# Designing a minibinder against TATA-box-binding protein-associated factor RNA polymerase I subunit B

The target was TATA-box-binding protein-associated factor RNA polymerase I subunit B from Plakobranchus ocellatus.

Target sequence: MDQLRQPPELDFSSTYGLAERWRKWKQSMQLYLDLAMKAKSDEEKCSAFLYLIATEGREIFNTFNLDEQKLQNLIDAFDNYCKPKENITVKKSNENRNI

Starting binder: SPKIIAYKFLKSGVEDSIAVLQKELAAILAGGGKSGKDKAKIAKLKMEISQLKRLKAWYENKIAEEKAKQ

Backbone model:
Amino acid sequence: MDQLRQPPELDFSSTYGLAERWRKWKQSMQLYLDLAMKAKSDEEKCSAFLYLIATEGREIFNTFNLDEQKLQNLIDAFDNYCKPKENITVKKSNENRNI
Amino acid sequence: SPKIIAYKFLKSGVEDSIAVLQKELAAILAGGGKSGKDKAKIAKLKMEISQLKRLKAWYENKIAEEKAKQ
């Protein structure tokens, strides 16, 4: 049964595995927008993105200081937010609960 | 209702996409549509239109569900 569905909500509650969950969600979202929002402007696709990434994603988005709200800029910002941090232990105190 | 507004927005996108794909399909058929490449495009477009119609129906159902909560 071939069924196009909007992507499920992305879970931000843990940073463990977040990069992989984001990668999969991003792929599903890009496929969704390419087909289901084909006739919509970049601005409208950004609105769809923000609706579908749900409340936690929107809260994270609100912490971004994007100069220009374009779909690619949203994607790039979440790419950066969701990247595994290279938190190589050095002799400095870091309090990072998600390493 | 904020959920109904969001579902109607997403449904509108699906409706517009169906219209775009239907126009593309009609253009291929008007041009004859008989090459192997054309037949593959027709099959893909028909599959995509079918998927979008099911998604449209899903949004219609979600809207009806939310209205019933009122």

Every structure and outcome here was predicted computationally, and none has been tested at the bench.

## Design 1

The starting binder received V to Q at position 20 and Y to L at position 59. The predicted consequence was greatly weakened binding, with no reliable placement on the target. In the binder's second helix, Y59 had hydrogen-bonded to target Q6 and Y32, which a leucine side chain cannot do. Binder V20 had only grazed target K38 and A39, so the tyrosine seemed the likelier loss, though the replacements were not separated. The starting binder remained the current lead.

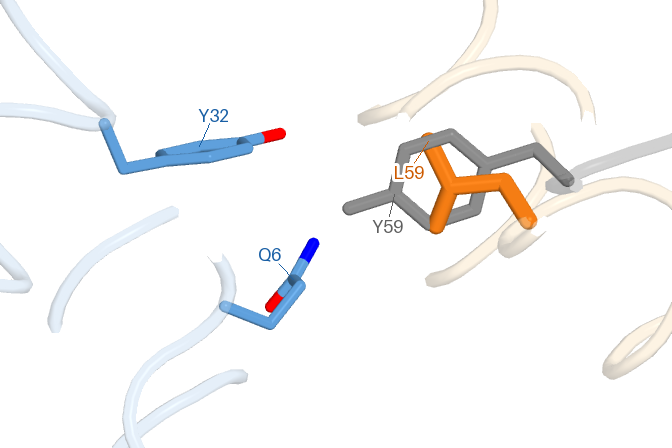
Y to L at position 59 beside target Q6 and Y32, with the old side chain gray, the new one orange and target residues blue. These views use one predicted model apiece and draw its polar contacts as dashes; the discussion ignores those that don't recur across predictions.

## Design 2

For predicted binding, L to I at position 21 with Q to R at position 51 was very harmful. Binder L21 had rested against target K38, while binder Q51 had skimmed target D2, L4 and L35. Isoleucine's branching or arginine's length may have disturbed the fit, but the complex was too uncertain to tell. Neither was kept.

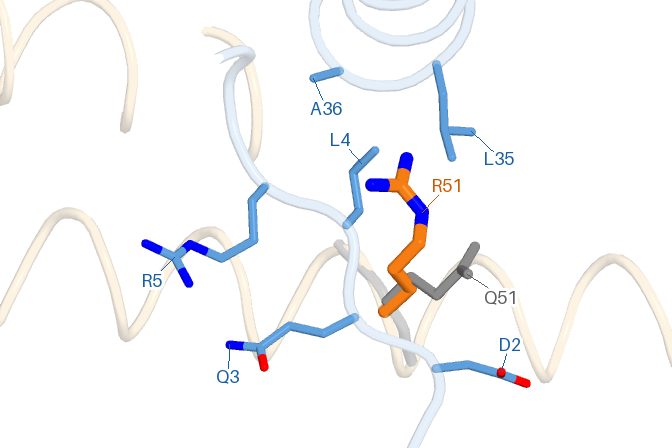
Q to R at position 51, overlaid on the earlier pose, with target D2, Q3, L4, R5, L35 and A36.

## Design 3

K to E at position 3 gave a better predicted binder. Neither residue made a lasting contact with the target, and binder L10 lost its packing against target A48, so the contacts did not explain the gain. Possibly a negative charge suited the beginning of the first helix, where it complements the helix dipole. This became the current lead.

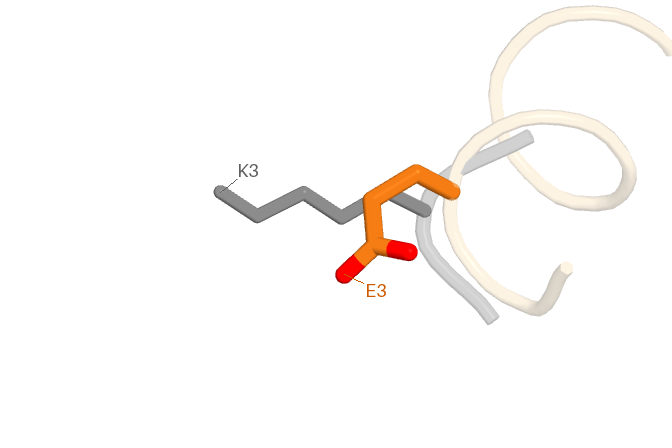
K to E at position 3, with no target residue near enough to draw.

## Design 4

Honestly, V to M at position 14 looked like a long step backward in the prediction. Binder V14 had shared a backbone hydrogen bond with target A36, and the variant found no convincing bound arrangement. With the main chains that close, there may have been no room for a long side chain. Valine stayed.

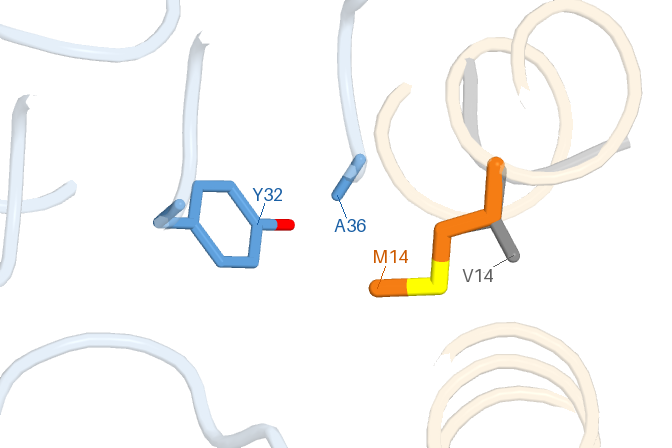
V to M at position 14, superimposed on the earlier pose, with target Y32 and A36.

## Design 5

The paired replacements Y to F at position 7 and F to Q at position 9 sharply reduced predicted affinity. Position 7 remained peripheral. Binder F9, however, had lain across target M37, E44, S47 and A48, and glutamine held none of those contacts. Binder S12 and V20 also let go of target K40 and K38, respectively. Losing the broad, nonpolar ring was the probable cause, though not an isolated one, and the pair was dropped.

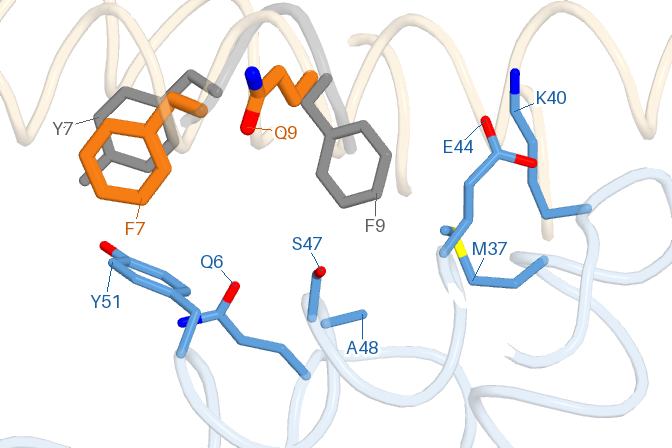
F to Q at position 9 and Y to F at position 7, with target Q6, M37, K40, E44, S47, A48 and Y51.

## Design 6

A to F at position 6 was flagged for a predicted loss of affinity. Both side chains sat against target Y51, so the ring gained no new partner. Alanine perhaps already filled the available space, and it was retained.

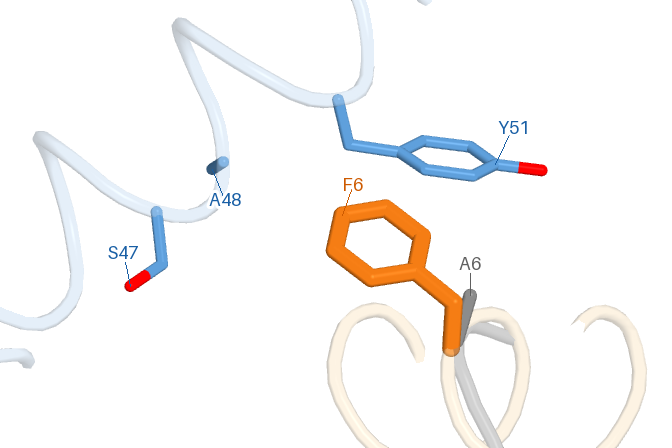
A to F at position 6, with target S47, A48 and Y51.

## Design 7

The computed consequence of L to W at position 52 was much weaker binding. Binder L52 had made a hydrophobic contact with target L35 and A36, whereas the variant could not be placed with confidence. The bulky indole probably did not fit against that stretch of target helix. The current lead stood.

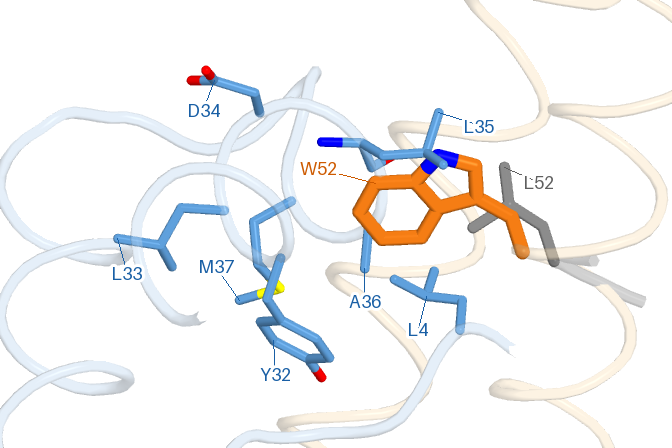
L to W at position 52, laid over the earlier pose, with target L4 and Y32 through M37.

## Design 8

For modelled binding, S to D at position 17 with L to V at position 55 was severely harmful, leaving no trustworthy complex. Binder S17 had hydrogen-bonded to the backbone of target L35, A36 and K38, and a charged aspartate cannot donate to carbonyls as a hydroxyl can. Binder L55 had reached target L4 and Y32, for which valine may have been too short. Either could have accounted for the result, and both were discarded.

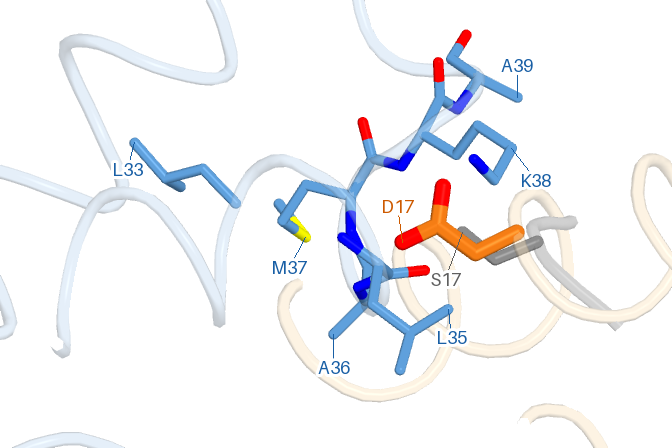
S to D at position 17, overlaid on the earlier pose, with target L33 and L35 through A39.

## Design 9

F to M at position 9 with S to W at position 12 made a far worse predicted binder. Neither new residue engaged the target steadily, so the F9 packing and the S12 hydrogen bond to target K40 both disappeared. Binder S17 traded packing against target A36 for a hydrogen bond to the A39 backbone, and binder Q51 lost its bond to the backbone of target D2. Changes in both helices suggested that the binder had shifted. The pair was not carried forward.

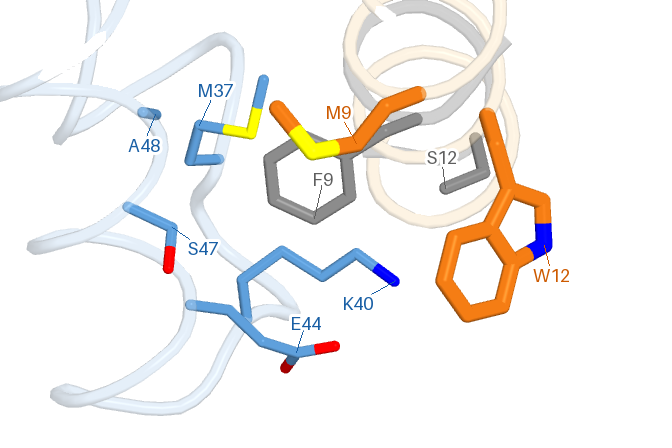
F to M at position 9 and S to W at position 12, with target M37, K40, E44, S47 and A48.

## Design 10

Frankly, S to D at position 12 with L to I at position 52 looked like a major setback for predicted binding. Binder D12 formed a salt bridge with target K40, but I52 reached only target L35, giving up A36, and binder F9 lost target M37. Leucine's shape may have mattered more than the new charge pair, although the aspartate could also have contributed to the loss. The current lead was unchanged.

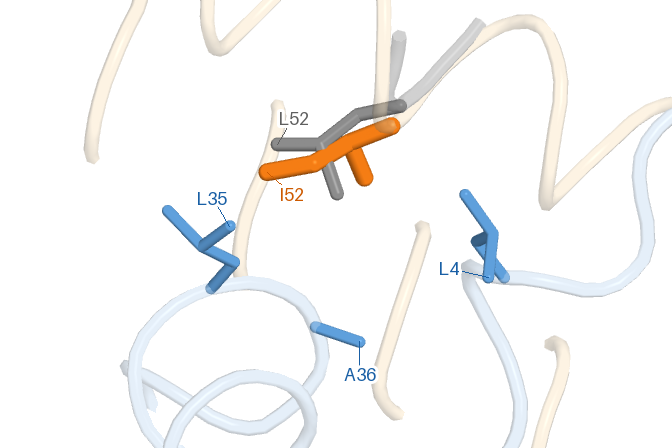
L to I at position 52, with target L4, L35 and A36.

## Design 11

Together, E to Q at position 48 and R to Q at position 54 enhanced predicted affinity. Binder Q48 kept the contact with target L35, while Q54 only brushed target Q3, to which the arginine had hydrogen-bonded. Binder L10 regained target A48 and binder M47 picked up target M1, though F9 lost target M37. A neutral amide may have been easier to accommodate beside a leucine, but neither replacement could be credited alone. Both joined E3 in the current lead.

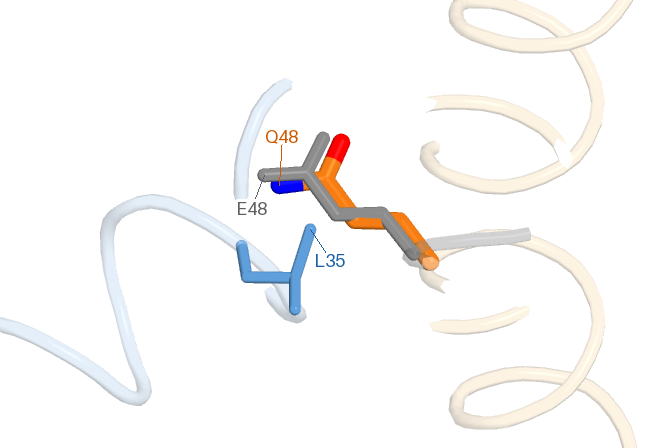
E to Q at position 48, with target L35.

## Design 12

F to H at position 9 raised a flag for a large predicted affinity loss. In the current lead, F9 touched target E44, S47, A48 and Y51; histidine kept only Y51. The bond from binder S12 to target K40 went too, as did the contact of binder M47 with target M1. This single replacement suggested that the site needed a large, nonpolar ring, consistent with the earlier glutamine and methionine designs. Phenylalanine stayed.

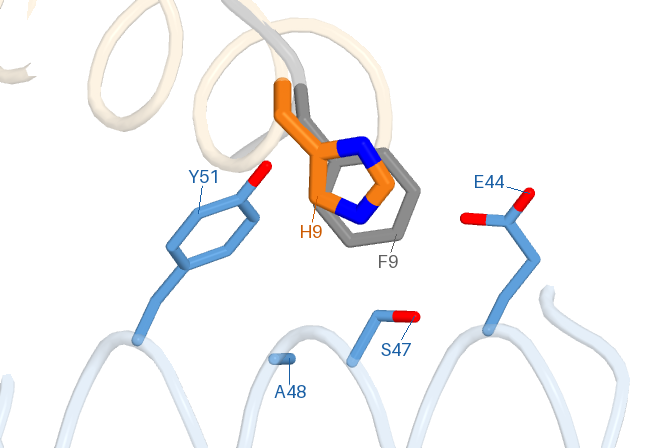
F to H at position 9, with target E44, S47, A48 and Y51.

## Design 13

G to V at position 13 had the predicted consequence of greatly weakening binding. The glycine had lain lightly against target A36, M37 and K40. Valine packed against M37 and K40, and binder S17 and Q51 added contacts, but binder F9 came away from target E44, S47 and A48. The added side chain seemed to act as a wedge under the first helix, and it was rejected.

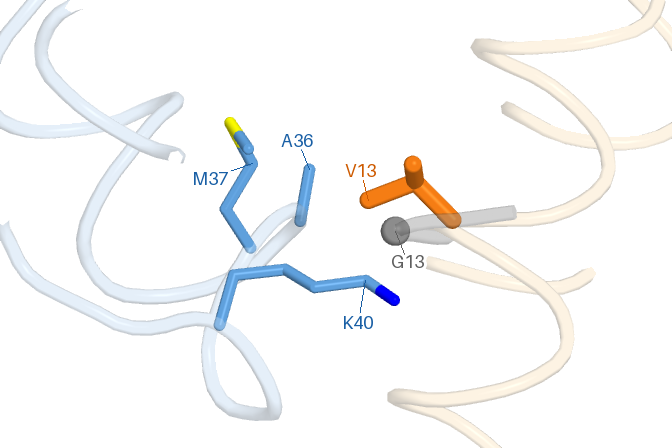
G to V at position 13, with target A36, M37 and K40.

## Design 14

For computed binding, W to Y at position 58 was harmful. Binder W58 had covered target R5 and Q6, which tyrosine scarcely reached, and binder M47 lost target M1. The wider indole probably offered a better surface for those long loop side chains, and the current lead kept it.

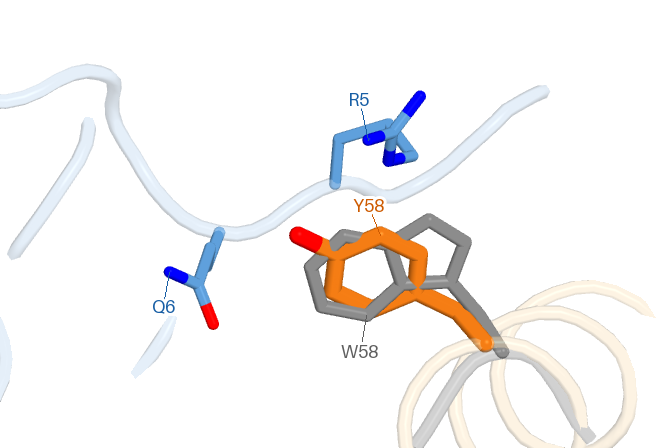
W to Y at position 58, with target R5 and Q6.

## Design 15

V to P at position 14 yielded a better predicted binder. The backbone hydrogen bond with target A36 gave way to packing against the same residue, while binder L10 lost target M37 and binder S17 lost its packing against A36. Those contacts alone did not explain the gain. Proline usually disrupts helices, but here its compact ring may have fixed a useful local shape where the longer methionine had fitted poorly. This became the current lead.

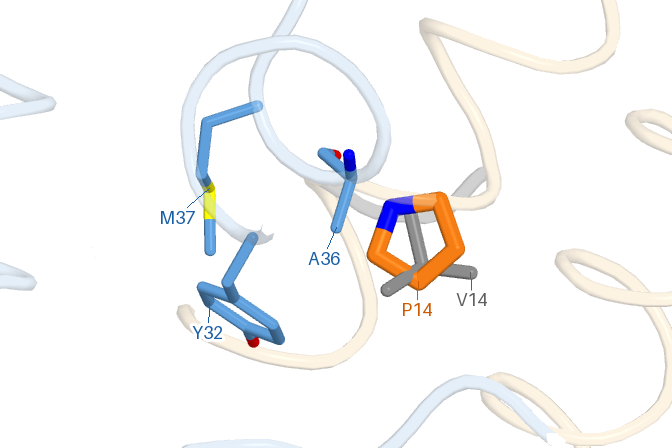
V to P at position 14, with target Y32, A36 and M37.

## Design 16

Honestly, D to N at position 16 looked like a step backward in predicted binding. Binder D16 had formed a salt bridge with target K40, whereas asparagine made only glancing contact with A39 and K40. The two side chains are nearly the same size, which pointed to the charge as the useful feature. Aspartate was retained.

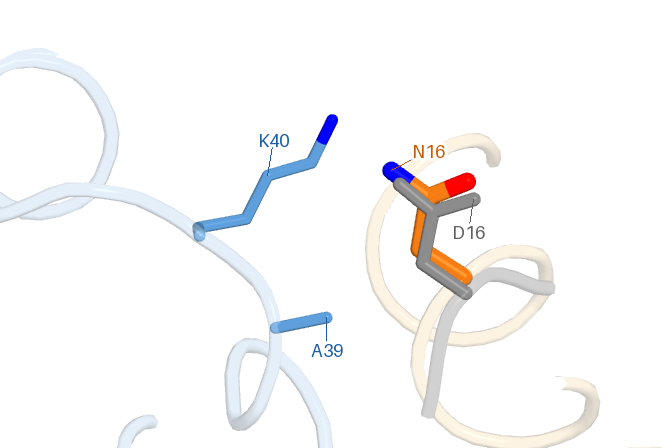
D to N at position 16, with target A39 and K40.

## The final design and what the predictions favored

The best binder overall was design 15, predicted to be far better than the start, with a confidently modelled interface. It carried K to E at position 3, V to P at position 14, E to Q at position 48 and R to Q at position 54.

Final binder: SPEIIAYKFLKSGPEDSIAVLQKELAAILAGGGKSGKDKAKIAKLKMQISQLKQLKAWYENKIAEEKAKQ

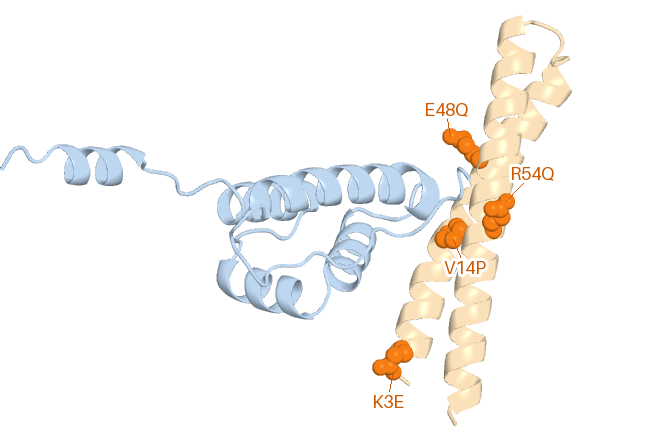
The final complex, with the target pale blue, the binder pale orange and side chains that differ from the start shown as orange spheres.

On the binder's first helix, the predictions favored phenylalanine at position 9 against target E44, S47 and A48, and a negative charge at 16 for target K40. They preferred compact residues nearby: alanine at 6, glycine at 13 and proline at 14. Serines at 12 and 17 supplied hydrogen bonds to target K40 and the backbone around A36, though neither was tested alone. Away from the interface, glutamate was preferred to lysine at 3.

On the second helix, they favored leucine at 52 against target L35 and A36, and tryptophan at 58 against target R5 and Q6. Support for leucine at 55 beside target L4 and Y32, a hydrogen-bonding tyrosine at 59, and glutamines at 48 and 54 came only from paired replacements.

The predictions argued against adding bulk at binder positions 6, 13, 14 or 52, shrinking the rings at 9 or 58, or neutralizing 16. New contacts were a poor trade when they came at the expense of the binder's F9 contacts with target E44, S47 and A48.